Client: An asparagine on one helix of my target is modelled hydrogen-bonding to the backbone of three CDR1 residues in my nanobody. The target is a DUF4174 domain-containing protein from Catalinimonas.

The target sequence: MKIINIYLIIILISMSKPALSQGIQIPGPYHWKNRIILLFSSNHGDKYQQQLEVFNTESAGMKDRDLVVFYIKDNIVESPKGKTYNEKEAERLREQFQIVENAFSVILIGKDGTQKLKQDEVLSTDKLFAVIDAMPMRRREMRQDGNY

The starting nanobody: QVQLVESGGGLVQAGGSLRLSCAASGRTLFFYTTGWFRQAPGKEREFVAAIHYSGESTYYADSVKGRFTISRDNAKNTVYLQMNSLKPEDTAVYYCAARLQDSPRDNKESNIKYWGQGTQVTVSS

Co-folded model of the target and the binder:
Amino acid sequence: MKIINIYLIIILISMSKPALSQGIQIPGPYHWKNRIILLFSSNHGDKYQQQLEVFNTESAGMKDRDLVVFYIKDNIVESPKGKTYNEKEAERLREQFQIVENAFSVILIGKDGTQKLKQDEVLSTDKLFAVIDAMPMRRREMRQDGNY
Amino acid sequence: QVQLVESGGGLVQAGGSLRLSCAASGRTLFFYTTGWFRQAPGKEREFVAAIHYSGESTYYADSVKGRFTISRDNAKNTVYLQMNSLKPEDTAVYYCAARLQDSPRDNKESNIKYWGQGTQVTVSS
Repeated sequence: MKIINIYLIIILISMSKPALSQGIQIPGPYHWKNRIILLFSSNHGDKYQQQLEVFNTESAGMKDRDLVVFYIKDNIVESPKGKTYNEKEAERLREQFQIVENAFSVILIGKDGTQKLKQDEVLSTDKLFAVIDAMPMRRREMRQDGNY
Repeated sequence: QVQLVESGGGLVQAGGSLRLSCAASGRTLFFYTTGWFRQAPGKEREFVAAIHYSGESTYYADSVKGRFTISRDNAKNTVYLQMNSLKPEDTAVYYCAARLQDSPRDNKESNIKYWGQGTQVTVSS
């Protein structure tokens, strides 16, 4: 009679997850889910208000393209869901995306996490949608939704 | 262009409840934070509550936290303020207000683009 003693000691180390980052991650949780607009402006910018009115006029088209907006002012950032971050986060994002202080800029990040567009003037939805609608992934989305 | 129309104000006894509604017309306020200010007799108008256009974030004045709940129905383009456990100091004209998404929860009136006409709420002892 062979006695086989197999001791499988599985030490399940209960590892606490690392503390979540306090900062904004681009593309972060939006990767492969959303296209991201990074909207940089000074605190009182007329271009900023014009930009929001332009987007608001075409809000259905924005939603259809899975667009979300980060609002990056000099002293605050607001996420697409309304969470706010302080001046240090605004400075960090400006450095990451090479935006000088007080500058207006609009950046489009694709679902793959890469920058697709950057401009320092108000971005029309005609141009925004044309850029997005030319992307291979966007064309696939439109075929899968049956919107041809 | 945009009109904000309040309803649901009235007279209620202390400890009672009211639900205010703010319907927006003209066009969608997609990139606007919408909410409520109030003005009691002899006082400055003060912030009460607001809801982010995503519906994911809400903001309250300390004086109303735990008693008031703001919500929105995007299909109806309407924002609601459920007011529970009302106190005589809640007596005020309540204004629906909408601001562009460009301020960090600054509750100053200067950031408001659209105002409603106001609805009276009176809380009796």

Consultant: That is Asn56, numbering each chain sequentially rather than by an antibody scheme. Binder Phe31 lies against that helix, CDR2 meets target Tyr71, Glu78 and the loop at Lys81, and CDR3 reaches from helix to strands. Every structure and binding outcome here is computed, and none is measured.

Client: What does H52Q do in CDR2?

Consultant: H52Q reduces predicted binding. Binder His52 hydrogen-bonds to target Glu78 and rests against Lys81 and Gly82, whereas the glutamine variant cannot be placed reliably. Glutamine can also donate a hydrogen bond, so the ring's shape may matter.

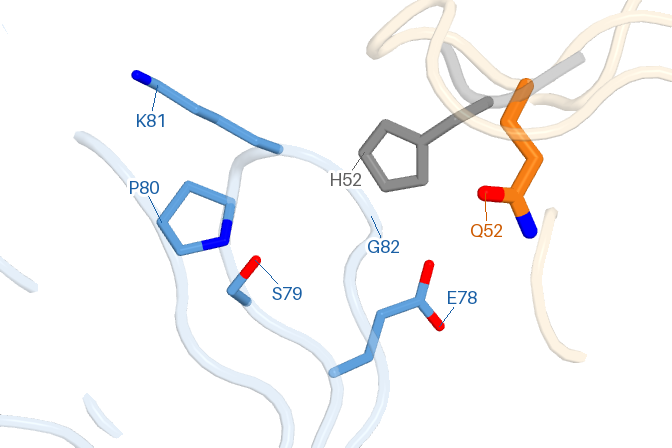
H52Q, with the old side chain gray, the new one orange, and target residues including Glu78, Lys81 and Gly82 blue. Throughout, dashed lines are the polar contacts of just the one model drawn; the text counts only contacts that most of the models share.

Client: And S54E, in the same loop?

Consultant: S54E is predicted to destabilize the complex. Binder Ser54 only grazes target Pro80 and Lys81, and glutamate leaves the docking uncertain. Despite the nearby lysine, there may be too little room for a longer side chain.

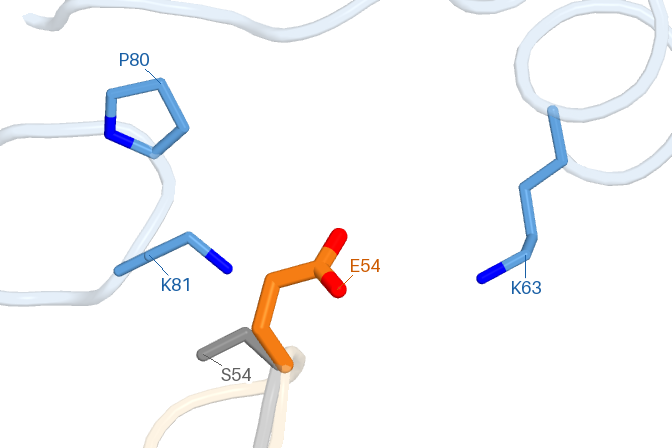
S54E beside target Lys63, Pro80 and Lys81.

Client: How does H52N fare?

Consultant: Predicted binding is reduced with H52N, and no dependable arrangement emerges. Neither amide substitutes for histidine, suggesting that its ring combines the reach to target Glu78 with a fit against Lys81 and Gly82.

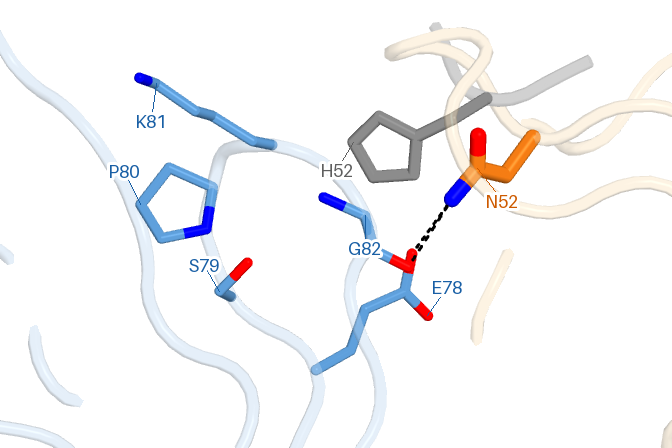
H52N beside target Glu78 through Gly82.

Client: What about S54N?

Consultant: S54N also reduces predicted binding. Serine's light contact with target Pro80 and Lys81 gives way to an uncertain complex. Asparagine is neutral, so size is a likelier common explanation than charge. The start remains the running best.

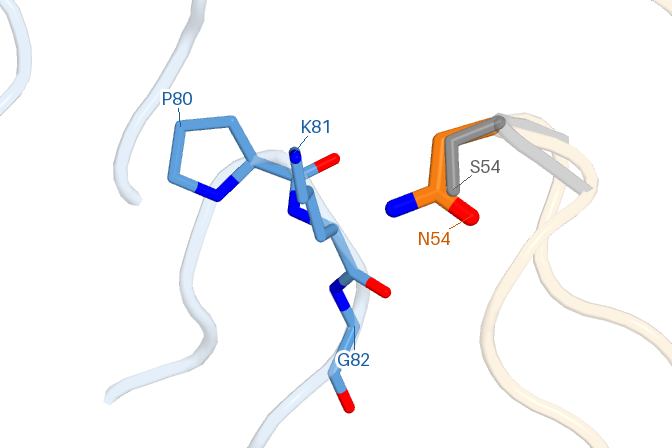
S54N, laid onto the earlier design's pose, with target Pro80, Lys81 and Gly82.

Client: What happens with F30Y in CDR1?

Consultant: F30Y improves predicted binding and becomes the running best. Binder Phe30 lies against target Ser59, with its backbone bonded to Asn56. Tyrosine keeps the Ser59 contact, though that bond is absent in this model. A hydroxyl may suit these polar surroundings, but the contacts do not explain the gain.

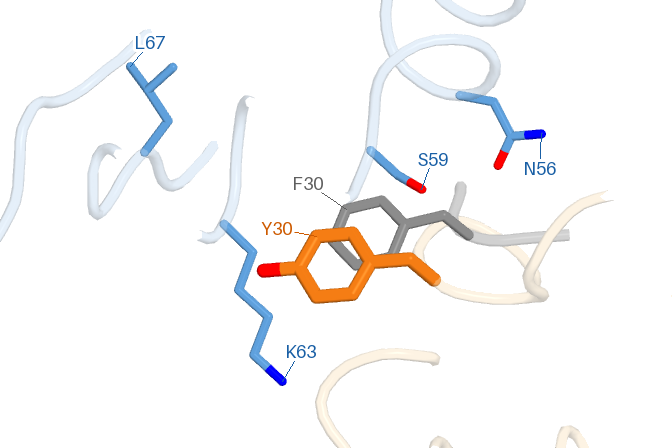
F30Y near target Asn56, Ser59 and Lys63.

Client: And H52N with Tyr30 in place?

Consultant: Here H52N greatly reduces predicted binding. Histidine's contacts with target Glu78, Lys81 and Gly82 again give way to an unreliable model, so the CDR1 replacement does not appear to compensate.

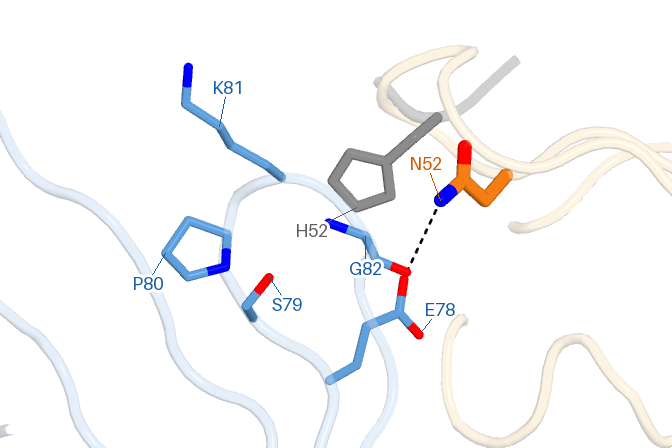
H52N in the Tyr30 design, with target Glu78 through Gly82.

Client: What does Q101R do in CDR3?

Consultant: Q101R is predicted to destabilize the complex severely. Binder Gln101 hydrogen-bonds to target Tyr48 and Glu78 and sits against Tyr71, while the arginine variant has no trustworthy placement. Arginine could in principle pair with Glu78, but it is longer and cannot accept a hydrogen bond as an amide does, which may spoil the fit.

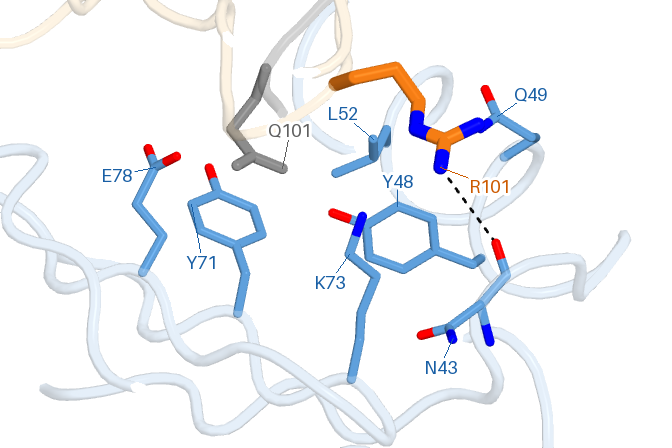
Q101R among target residues including Tyr48, Tyr71, Lys73 and Glu78.

Client: And its neighbour, D102L?

Consultant: Predicted binding is improved, and D102L joins F30Y in the running best. Binder Asp102 forms a salt bridge with target Lys73, whereas leucine merely brushes Glu78. Elsewhere, binder Ser54 now rests against target Lys81 and hydrogen-bonds to its backbone. The salt bridge may scarcely repay the cost of removing water from its charges, and losing it may let CDR2 settle closer.

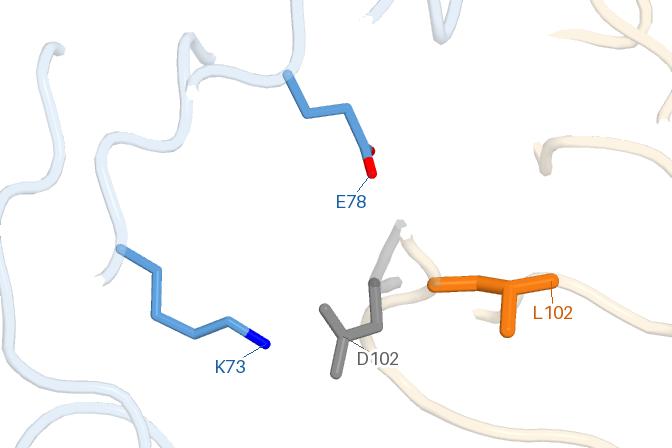
D102L with target Lys73 and Glu78.

Client: How about S103A?

Consultant: S103A leaves predicted binding essentially unchanged and is not kept. Serine touches target Ile76, while alanine instead bonds through its backbone to Glu78. The hydroxyl seems dispensable.

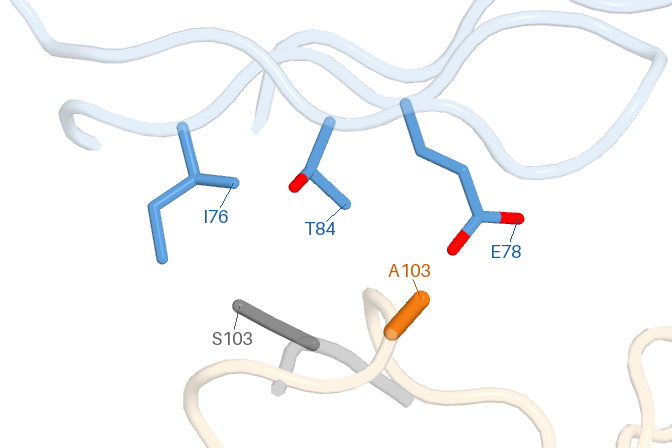
S103A near target Ile76, Glu78 and Thr84.

Client: What comes of Y30G?

Consultant: Predicted binding is about the same with Y30G, so Tyr30 stays. In the running best, tyrosine contacts target Ser59 and its backbone bonds to Asn56, while glycine only skims both. Binder Leu100 gains contact with Asn56, Thr28 loses its backbone bond to it, and Pro104 parts from target Thr84. An aromatic ring is apparently not essential here.

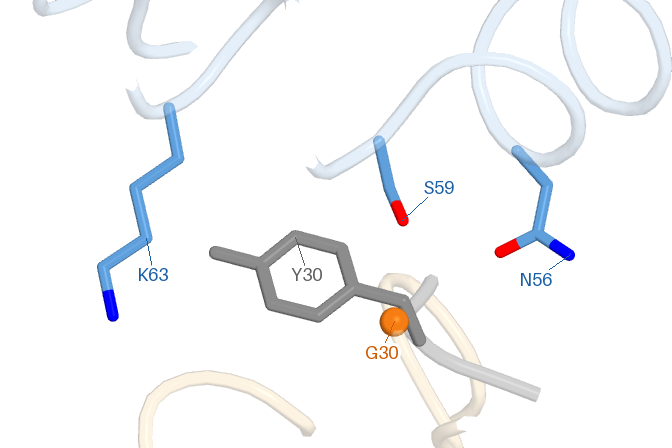
Y30G beside target Asn56, Ser59 and Lys63.

Client: What about R27E, T34M and R105Y together?

Consultant: Together they are predicted to stabilize the complex, and all three enter the running best. Binder Arg27 gives up a salt bridge with target Glu53, and Arg105 its contact with Ile76. Neither Thr34 nor any of the new residues touches the target steadily. Binder Leu102 gains contact with Lys73, while hydrogen bonds from Tyr32 to target Glu53 and from Gln101 to target Tyr48 disappear. These contacts do not account for the gain, and no single replacement can take the credit.

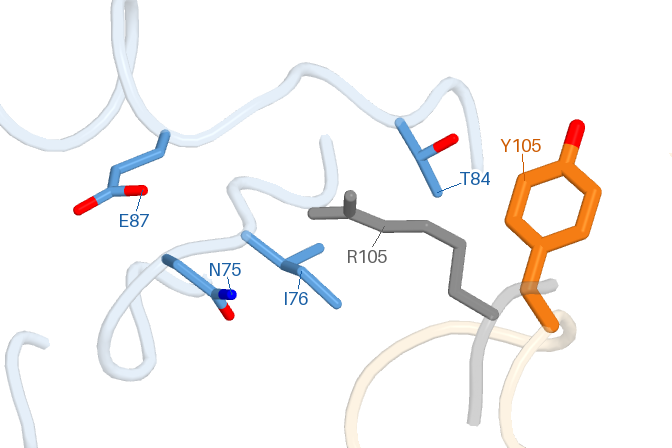
R105Y with target Asn75, Ile76, Thr84 and Glu87.

Client: And N107F, further along CDR3?

Consultant: N107F improves predicted binding and is carried forward. Neither residue has a lasting contact with the target. However, binder Leu100 now meets target Asn56, and Gln101 regains its bond to Tyr48 and touches Leu52. Binder Tyr30, Ser57 and Tyr59 lose hydrogen bonds to target Asn56, Lys81 and Gly82, respectively. The effect is probably indirect, perhaps through the shape of CDR3.

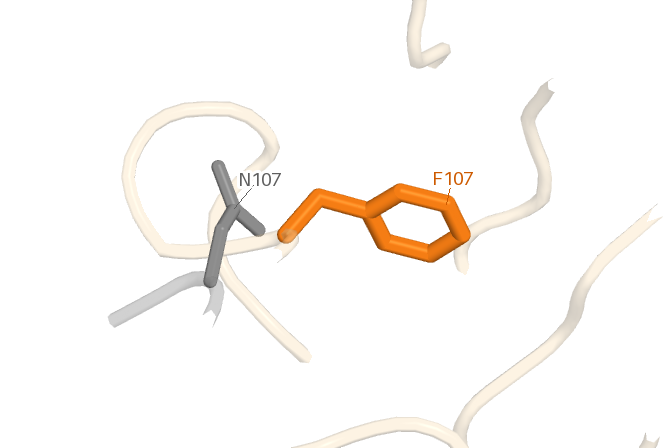
N107F, with no target residue close enough to be drawn.

Client: What does L29I do?

Consultant: With L29I, predicted binding is effectively unchanged, and leucine stays. Both isomers only graze target Asn56, so moving the branch probably matters little.

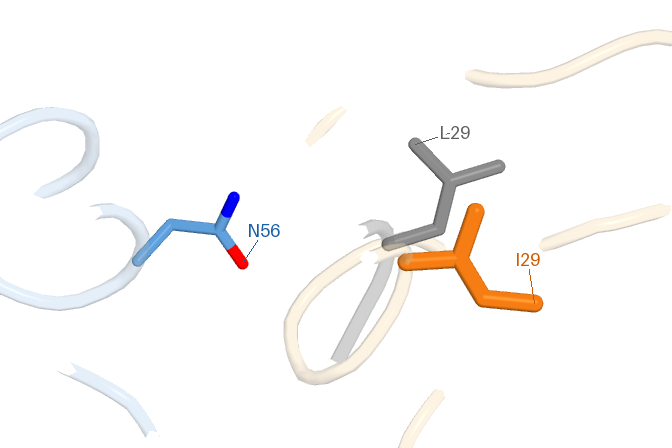
L29I beside target Asn56.

Client: How does Y30R compare?

Consultant: Y30R sharply reduces predicted binding. Binder Tyr30 now lies against target Ser59 and Lys63, and arginine yields no convincing complex. Since glycine is tolerated in an earlier variant, losing the ring is unlikely to be the whole cause. A positive charge beside Lys63 is a plausible one.

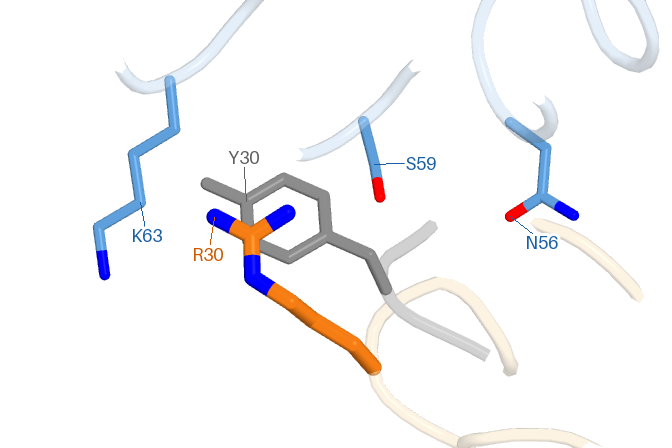
Y30R near target Asn56, Ser59 and Lys63.

Client: And Y32H?

Consultant: Y32H makes no clear difference to predicted binding and is not adopted. Tyrosine rests on target Asn56, which the smaller histidine hardly reaches, so that contact seems to contribute little.

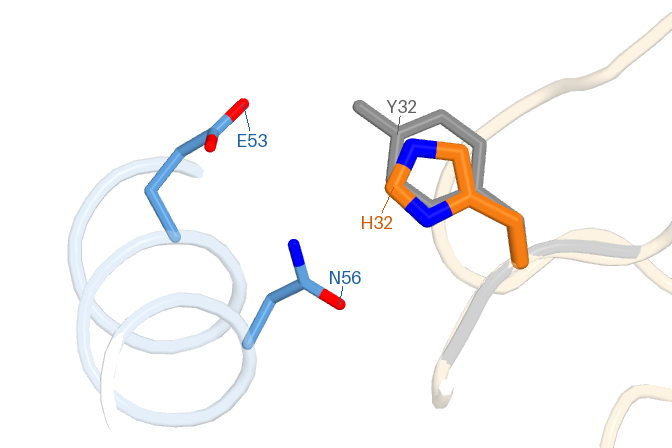
Y32H with target Glu53 and Asn56.

Client: What about combining T28I, Y32S and S103Q?

Consultant: That variant is predicted to destabilize the complex greatly. In the running best, binder Thr28 and Tyr32 both lie against target Asn56, Thr28 also bonds to it through the backbone, and Ser103 brushes Glu78. The variant cannot be docked with confidence. Disturbing two neighbours of Asn56 may be responsible, but none of these replacements is tested alone.

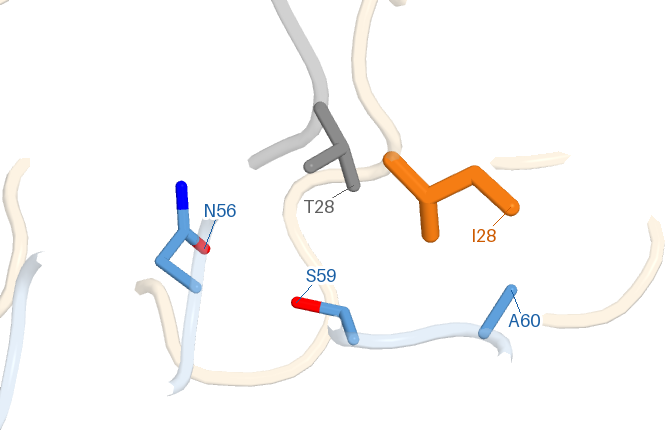
T28I near target Asn56, Ser59 and Ala60.

Client: Which design is best overall?

Consultant: The one carrying R27E, F30Y, T34M, D102L, R105Y and N107F. Its predicted binding is greatly improved over the start, and its interface is modelled with confidence.

Its sequence: QVQLVESGGGLVQAGGSLRLSCAASGETLYFYTMGWFRQAPGKEREFVAAIHYSGESTYYADSVKGRFTISRDNAKNTVYLQMNSLKPEDTAVYYCAARLQLSPYDFKESNIKYWGQGTQVTVSS

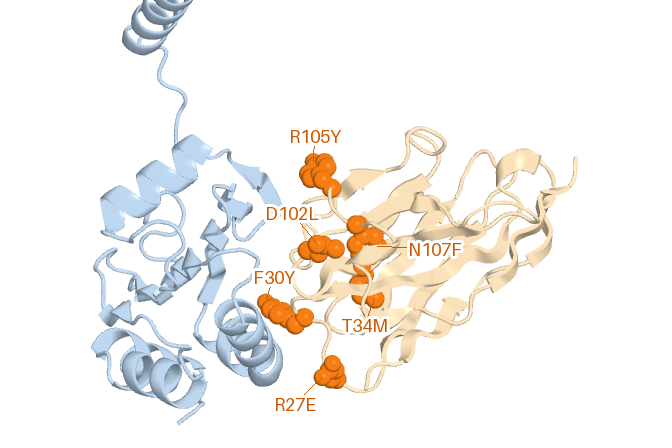
The whole final complex, with the target pale blue, the binder pale orange, and side chains that differ from the start as orange spheres.

Client: So what does this target want from a binder?

Consultant: Along the helix, the predictions favor backbone hydrogen bonds from binder Thr28 and Phe31 to target Asn56. Phe31 also covers target Phe55 and Met62, and Leu100 covers Leu52, though neither hydrophobic residue is varied. At the strands and loop, they favor histidine at binder position 52 and glutamine at 101, both bonded to target Glu78, and a small serine at 54 beside Lys81. Binder Tyr53, also unvaried, pairs with target Tyr71.

Tyrosine is preferred to phenylalanine at binder position 30, although glycine does about as well. Leucine is preferred to aspartate at 102, and phenylalanine to asparagine at 107, outside the contact surface. Salt bridges to target Glu53 and Lys73 appear dispensable. The predictions argue against amides at binder position 52, larger side chains at 54, arginine at 30 or 101, and the combination of T28I, Y32S and S103Q.